# A helical minibinder on the loops of a DUF1540 protein

The surface covered by this binder was made of loops, in which exposed backbone groups lay between patches of hydrophobic side chains. The target was a bacterial DUF1540 domain-containing protein, and the 66-residue binder met it with its second and third helices. All structures and effects on binding here are a prediction model's presumably sensible estimates, and none was measured.

Target sequence: MTTATAPVSTCAATACAFNDSQSCTAVAITVGGVTGSASCTTFAELDVRAGLSDGRGQVGACHRVDCVHNSNLLCSASGIEVADSAACTTYEAR

Starting binder: LSYAERMVEMMIEEAKDVLSEELVENMRLVLTRMIEKAPDPDSPEVISKILTIHHSFMFPHYHNNQ

Backbone model:
């Protein structure tokens, strides 16, 4: 049984270097943001393609402690969805 | 070398000892390109992004060493 972390189920931010066919190829992402929002701060709008060839991104850190899914700075959801703006749409304020 | 460039070189050298070649090359590609595109790679915004991306690549090492 691995440490419980949420996978990135889909990511519509296709401008990100770690996006491959709406899947996240980063090893792990960090979710941050400002009051009232949550966003992937690992998002990198670059003209290169990076990440693991068969990778499945997971939430490695989440700073949105006000999210109902935040558990010890990780995500307890079964998966997250990231919008084309890099926003975590699974975010739900308490 | 700029501060950001020195930081990335140190990160790459550290990573060679603990990450696979694939991950090291991926980290090098992303961080190097980010510095090349940035008008001021030493800005807090760029430095913060470099740190965030570095953590992304190192995550398995930090959490799989047990």
């Amino acid at each position: 049984m691995t440490t419980a972390t949420a996978p990135v189920s889909t990511c519509a931010a296709t401008a990100c270097a770690f996006n491959d066919s709406q899947s996240c190829t980063a090893v792990a992402i960090t979710v941050g943001g400002v009051t009232g929002s949550a966003s992937c701060t690992t998002f990198a709008e670059l003209d290169v393609r990076a990440g693991l060839s068969d990778g499945r991104g997971q939430v490695g850190a989440c700073h949105r402690v006000d999210c109902v899914h935040n558990s010890n700075l990780l995500c307890s959801a079964s998966g997250i969805e990231v919008a084309d703006s890099a926003a975590c749409t699974t975010y739900e304020a308490r | 070398l700029s501060y950001a460039e020195r930081m990335v070189e140190m990160m790459i050298e550290e990573a060679k000892d603990v990450l696979s070649e694939e991950l090291v090359e991926n980290m090098r590609l992303v961080l190097t390109r980010m510095i090349e595109k940035a008008p001021d790679p030493d800005s807090p915004e760029v430095i913060s992004k470099i740190l965030t991306i570095h953590h992304s690549f190192m995550f398995p090492h930090y959490h799989n060493n047990q």

Helix 2 ran along target L46 to S53, while helix 3 lay across target V27, A28, T41 to F43, Q58 and G60. Both touched target F18. Each round mutated the running best, and residues below are the binder's unless assigned to the target.

## Backbone contacts of the two helices

Round 1 combined E22→S, L29→G and S56→I. E22 and S56 had hydrogen-bonded to the backbone of target S53 and A28, respectively, and L29 had rested on target V48. Predicted affinity fell sharply, and the binder could not be placed reliably. Isoleucine lacks serine's hydroxyl, and glycine both removes packing and loosens a helix, so either may have contributed.

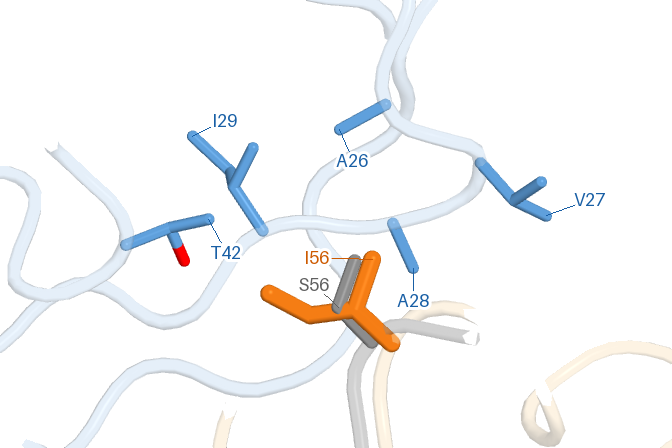
S56→I near target V27, A28 and T42, with the old side chain gray, the new one orange and target residues blue. Here and below, any dashes link polar atoms that lie close in one sampled model; the text counts only contacts that most of the models share.

Round 2 made L23→M, N26→H and K49→L. L23 had touched target L52, N26 had lain against target A50 and G51 with a bond to the latter's backbone, and K49 had bonded to the backbone of target T41 and F43. The set was predicted to be harmful. No dependable pose emerged, perhaps partly because a leucine side chain cannot donate hydrogen bonds.

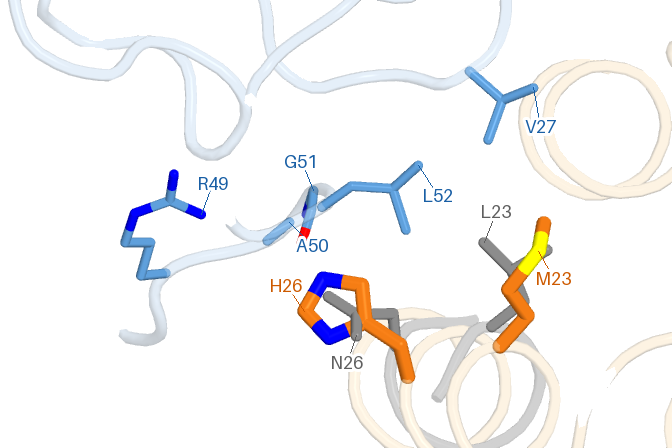
N26→H and L23→M beside target A50, G51 and L52.

## The rim of the interface

In round 3, D17→G changed a helix 1 residue with no lasting contact, and H55→Y one that grazed target T30, G60 and A61. Predicted affinity held level, so neither was kept. Y55 bonded to the backbone of target G60, but N26 lost its contact with target A50, possibly offsetting the gain.

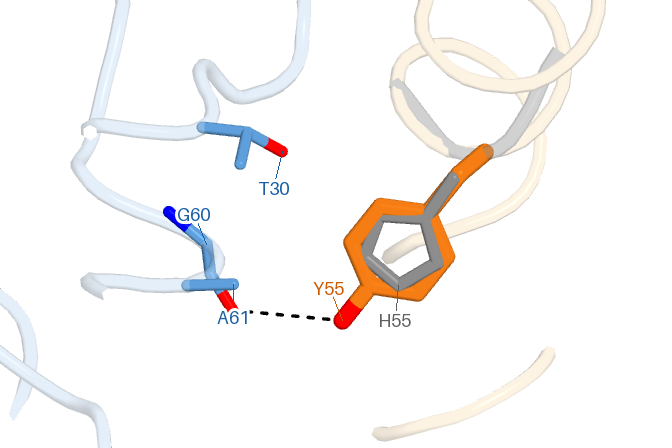
H55→Y beside target T30, G60 and A61.

Round 4 paired E22→D, at the bond to target S53, with K37→L, where lysine had brushed target L46 and D47. The pair was predicted to be harmless but was not adopted. L37 remained marginal and the shorter D22 lost contact, suggesting that its bond was dispensable.

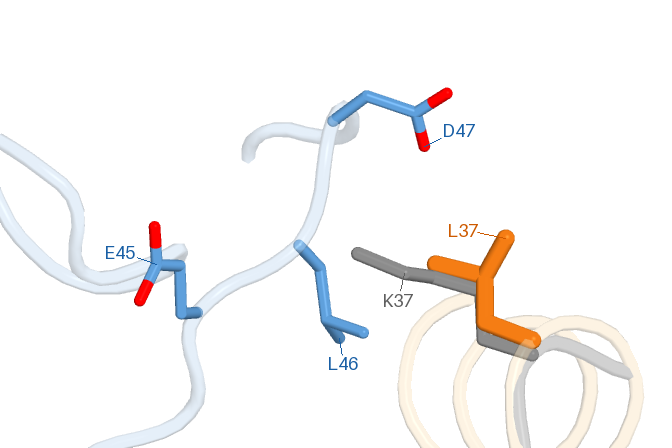
K37→L near target E45, L46 and D47.

Round 5 tried L31→F and A38→S, both off the interface, with P60→E, where proline had rested on target V27. Predicted affinity hardly moved, and the starting design stayed. E60 still met target V27, probably through its methylene groups. E22 gained a bond to target S53, and I53 replaced V30 against target F18.

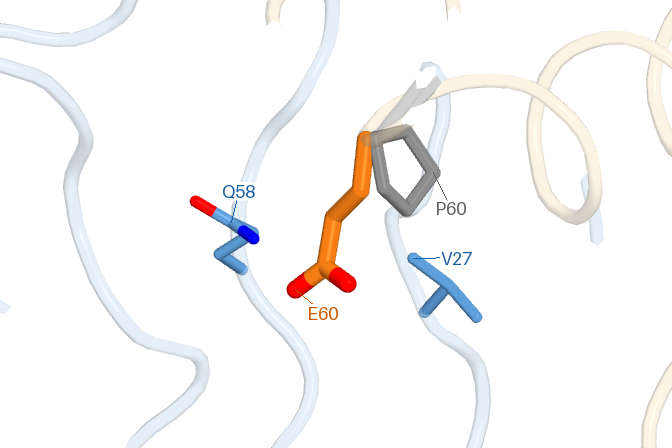
P60→E with target V27 and Q58.

## Helix 2 and the loop around target D47

Round 6 brought N26→H, R33→N, K37→H and K49→E. R33 had formed a salt bridge with target D47 and leaned on target V48, with K37 loosely alongside, while N26 and K49 had held target backbone. Predicted affinity dropped steeply, leaving no trustworthy pose. Removing positive charge near an aspartate and presenting a carboxylate to backbone carbonyls were both plausible costs.

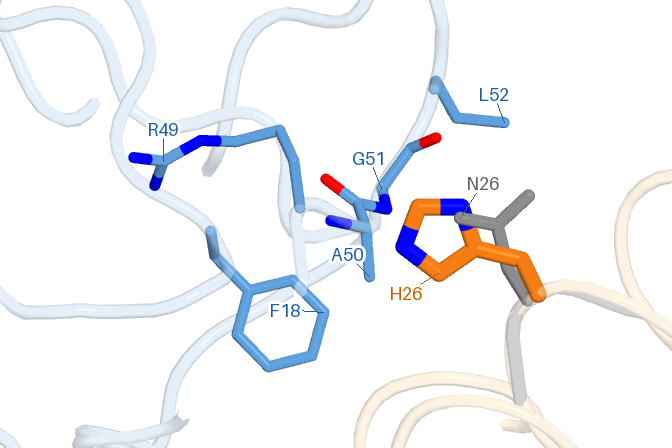
N26→H, laid onto the earlier pose, near target F18, A50 and G51.

Round 7 made E22→W, R33→T and M34→Y, whose original side chains had met target S53, D47 with V48, and L46, respectively. Predicted affinity fell. The binder sat differently, with W22 on target V27 to I29, G60 and A61, T33 on target A50, and Y34 on target V48. These contacts apparently did not repay the loss of the original arrangement and its salt bridge.

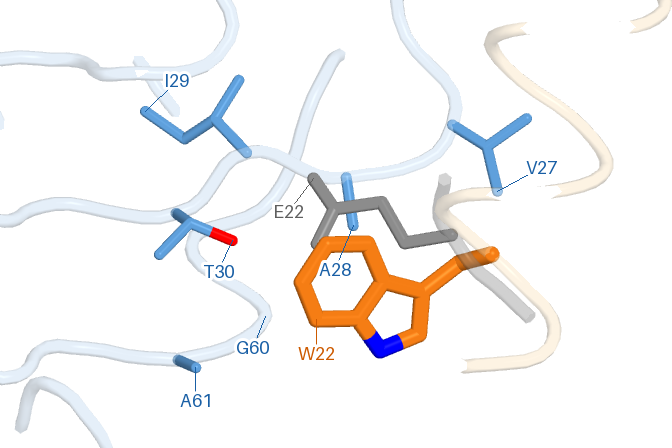
E22→W near target V27 to T30, G60 and A61, with the old binder laid onto the new pose.

Round 8 joined N26→D, at the contact with target A50 and G51, to H55→Y, at the light contact around target G60. Predicted affinity rose, and this became the running best. D26 kept target A50 and the bond to target G51, Y55 bonded to target G60's backbone, and I53 reached target F18. A carboxylate may accept a backbone hydrogen bond better than an amide does. Round 3 hinted that tyrosine was not sufficient, but neither mutation was tested alone.

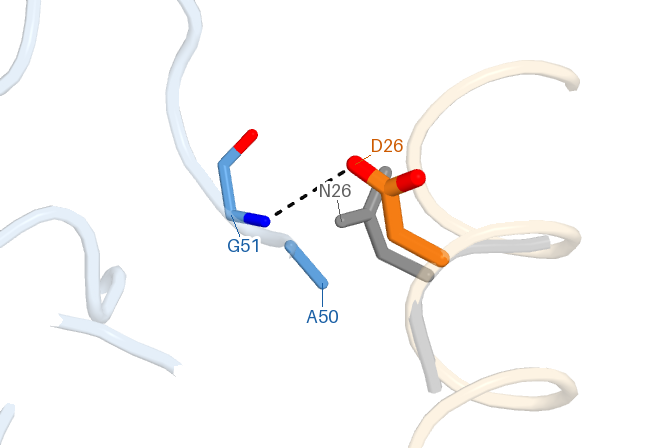
N26→D against target A50 and G51.

Round 9 introduced L23→K, D26→H and H63→N. L23 now only skimmed target V27, D26 held target A50 and G51, and H63 had no regular partner. The combination was predicted to be harmful. Yet K23 reached target L52, and H26 bonded to the backbone of target R49 to G51. V30 shifted to target A50, and both it and F57 left target F18, so lost hydrophobic packing may have outweighed the added bonds.

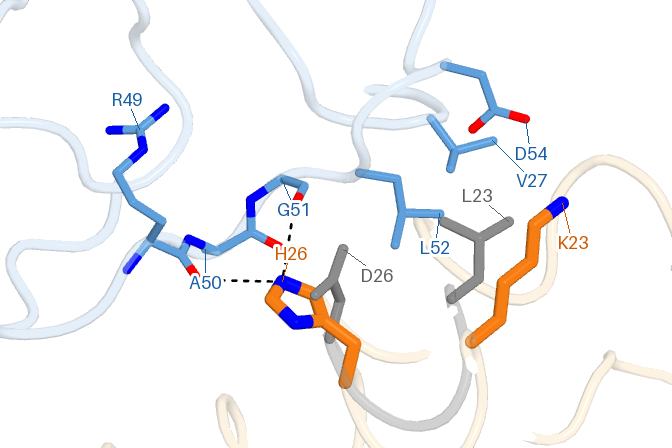
D26→H and L23→K along target R49 to L52.

Round 10 tested V30→Y at the contact with target F18, K49→A at the bonds to target T41 and F43, and H63→Y at an unengaged position. The fall in predicted affinity was large, and the binder's placement became uncertain. Tyrosine may have crowded valine's space, and alanine could not replace lysine's bonds.

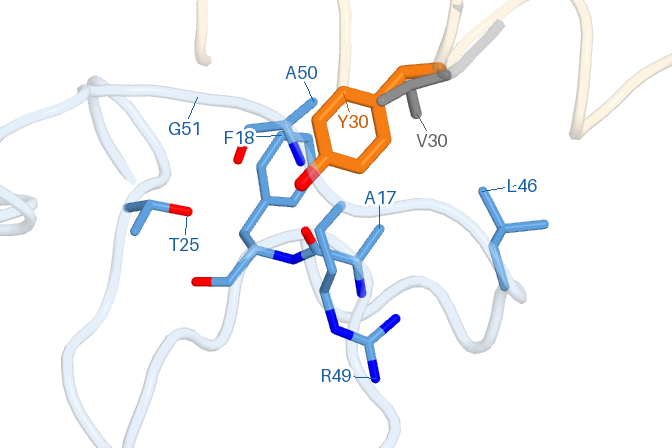
V30→Y, laid onto the earlier pose, among target F18, L46 and A50.

Round 11 combined R33→I, Y55→L and Q66→F. R33 had paired with target D47, Y55 had bonded to target G60, and Q66 had grazed target M1. Predicted affinity fell a long way. I33 retained target V48 without the salt bridge, L55 merely brushed target T30, and F66 found no partner. Hydrophobic bulk seemed a poor substitute for the polar contacts.

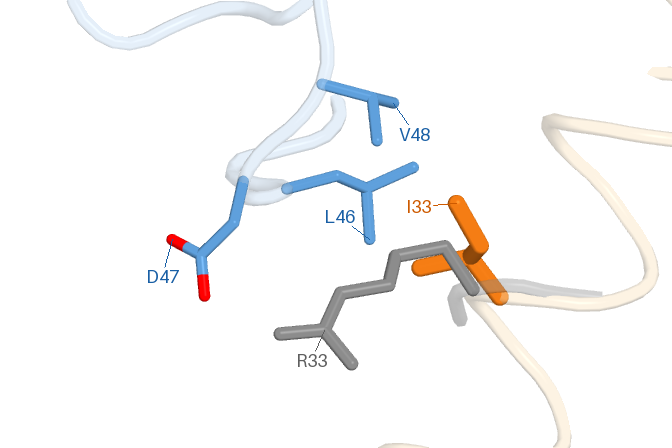
R33→I beside target L46, D47 and V48.

## Helix 3 and the binder's tail

Round 12 made S56→V, P60→W and Q66→V, replacing residues that had bonded to target A28, rested on target V27 and skimmed target M1. This was predicted to be very harmful. V56 touched target A26 and T42, W60 stayed on target V27, and V66 was free. The lost serine bond was a likely cost, though tryptophan's bulk could also have mattered.

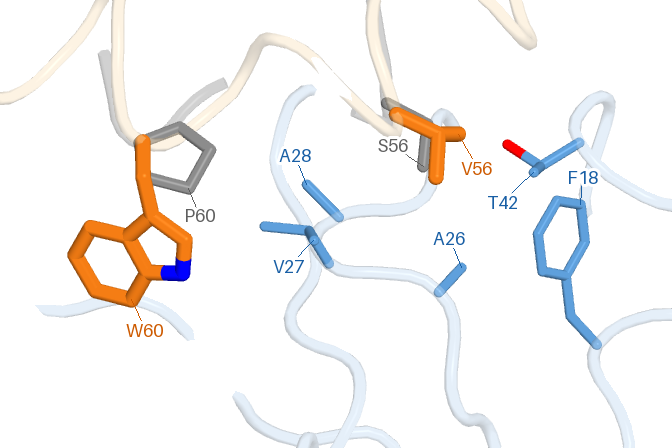
S56→V and P60→W near target A26, V27, A28 and T42.

In round 13, M34→V, K49→I and F57→D altered the contacts with target L46, T41 with F43, and F18, while Q66→E changed the loosely engaged tail. Predicted affinity plunged, and no credible pose remained. Likely burdens included the missing lysine bonds and a charge set against an aromatic ring.

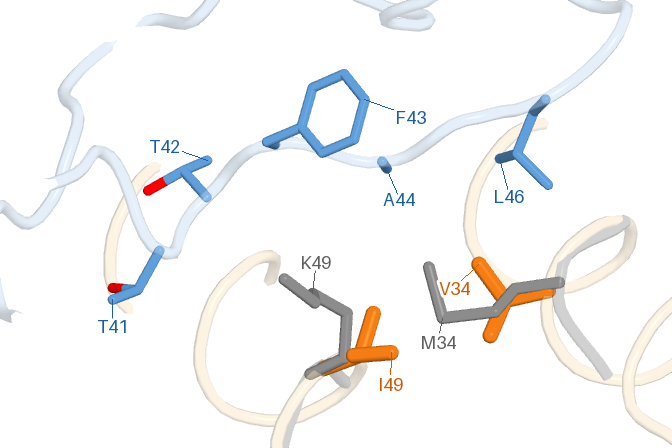
K49→I and M34→V, laid onto the earlier pose, near target T41, F43 and L46.

Round 14 paired T52→I, on target T41 and T42, with Y55→H, at the bond to target G60. Predicted affinity was essentially unchanged, and the running best stood. I52 kept threonine's contacts while H55 lost the bond, so either both mattered little or their effects cancelled.

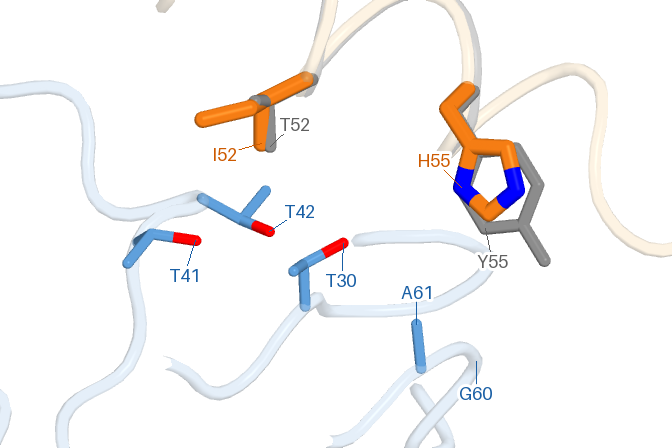
T52→I and Y55→H with target T41, T42 and G60.

Round 15 tried T52→I again, with P39→K in a loop clear of the target and F57→Y against target F18. The set was predicted to be helpful, and all three were carried forward. I52 and Y57 kept their predecessors' partners, while D26 settled against target G51 and Y55 against target G60. Isoleucine may suit the methyl groups of the target's threonines, but the credit could not be divided.

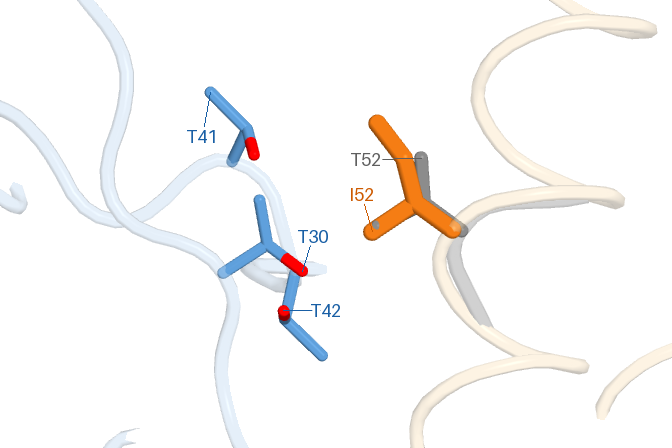
T52→I against target T30, T41 and T42.

Round 16 brought R33→K at the salt bridge to target D47, S56→I at the bond to target A28, and Q66→S in the free tail. Predicted affinity fell heavily. K33 lay on target L46 and V48 without bridging, I56 met target A26 and T42 without bonding, Y55 lost target G60, and F59 lost target Q58. Arginine's reach may matter beyond its charge, and the larger residue at 56 may have displaced helix 3.

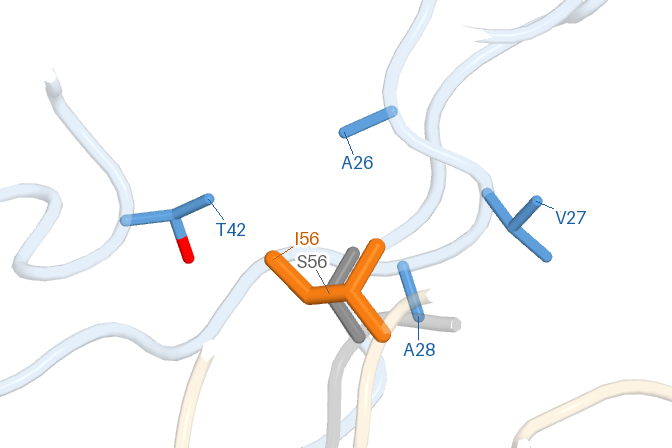
S56→I among target A26, V27, A28 and T42.

Round 17 made E22→M, D26→E, I52→L and S56→L. E22 had only brushed target S53, I52 had covered target T41 and T42, and D26 and S56 had bonded to target G51 and A28. These were predicted to be strongly harmful together, with no reliable pose. Longer side chains probably fitted poorly where short ones had approached the target's backbone.

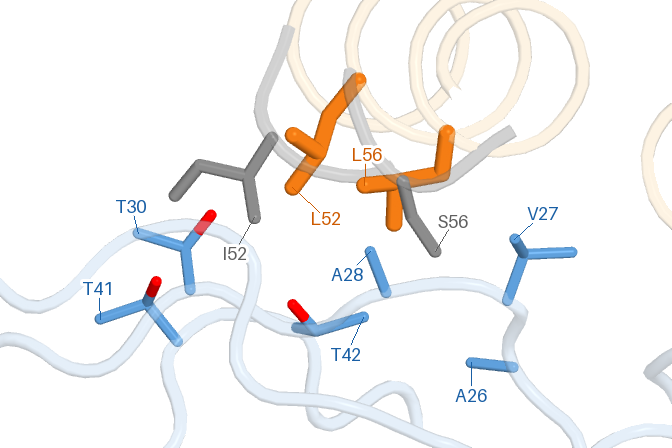
S56→L and I52→L, laid onto the earlier pose, near target A28, T41 and T42.

Round 18 combined L31→F, away from the target, with P60→R, on target V27. Predicted affinity stayed about the same, and the pair was set aside. R60 touched target V27 and L52, while D26 lost its packing against target G51, perhaps an even trade.

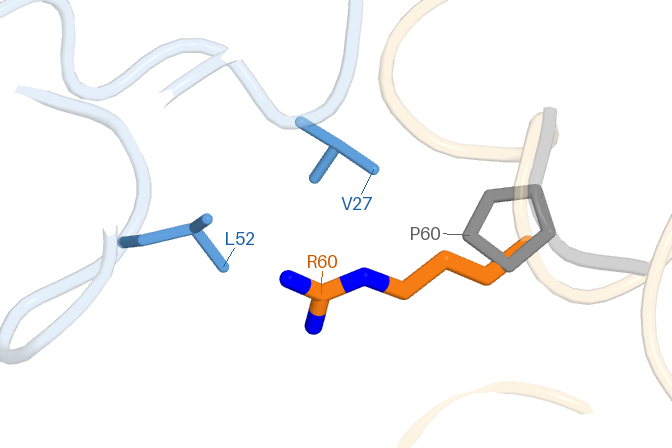
P60→R beside target V27 and L52.

Round 19 repeated L31→F and P60→R, adding H63→Q, where histidine had grazed target T3, and N65→H, which had no partner. Predicted affinity rose, and all four were kept. R60 stayed on target V27, Q63 lay against target T2 and bonded to target T3's backbone, and K37 gained a backbone bond to target E45. Comparison with round 18 pointed to the added pair, most plausibly Q63, since H65 made no lasting contact.

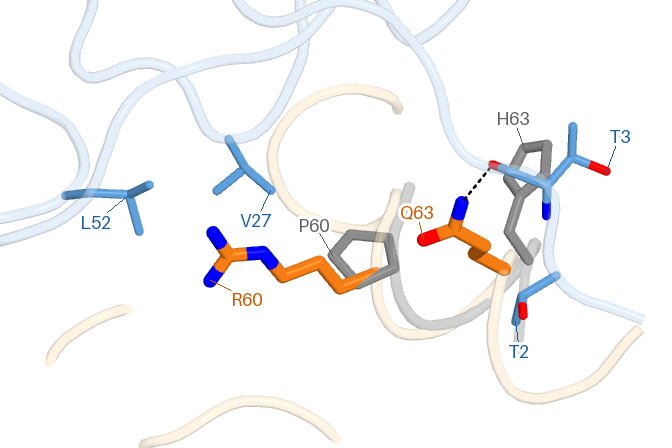
P60→R and H63→Q with target T2, T3, V27 and L52.

## The whole interface

The round 19 design was the best overall, with a confidently modelled interface and predicted affinity far above the start. It carried N26→D, L31→F, P39→K, T52→I, H55→Y, F57→Y, P60→R, H63→Q and N65→H.

Final binder: LSYAERMVEMMIEEAKDVLSEELVEDMRLVFTRMIEKAKDPDSPEVISKILIIHYSYMFRHYQNHQ

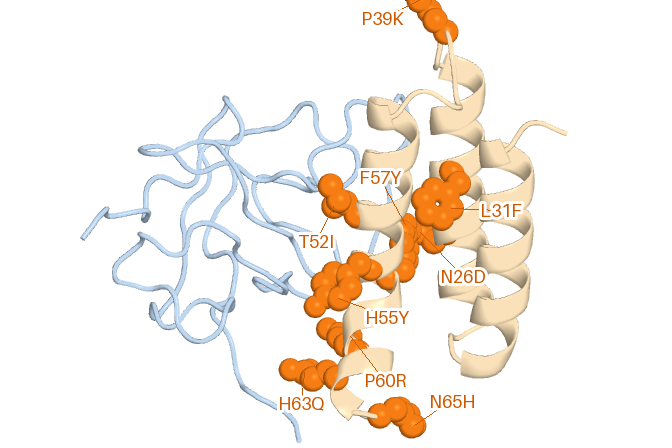
The final complex, with the target pale blue, the binder pale orange and side chains that differ from the start as orange spheres.

The predictions favored polar side chains sized to meet the target's loop backbone: aspartate at 26, lysine at 49, serine at 56 and probably glutamine at 63, along with arginine at 33 for target D47. Between these they favored hydrophobic packing, with V30, I53 and an aromatic residue at 57 around target F18, L29 and M34 on target V48 and L46, and F59 over target A28. Isoleucine at 52 and tyrosine at 55 fitted, though their separate value was unclear, and positions 22, 37 and 60 tolerated some variety.

Because mutations came in groups, the warnings rest on recurring patterns. Predicted affinity fell whenever R33 or K49 was replaced, S56 became a larger hydrophobic residue, or position 26 became histidine or glutamate. The predictions therefore favored keeping those polar anchors and the packing on target F18, and avoiding added bulk at their expense.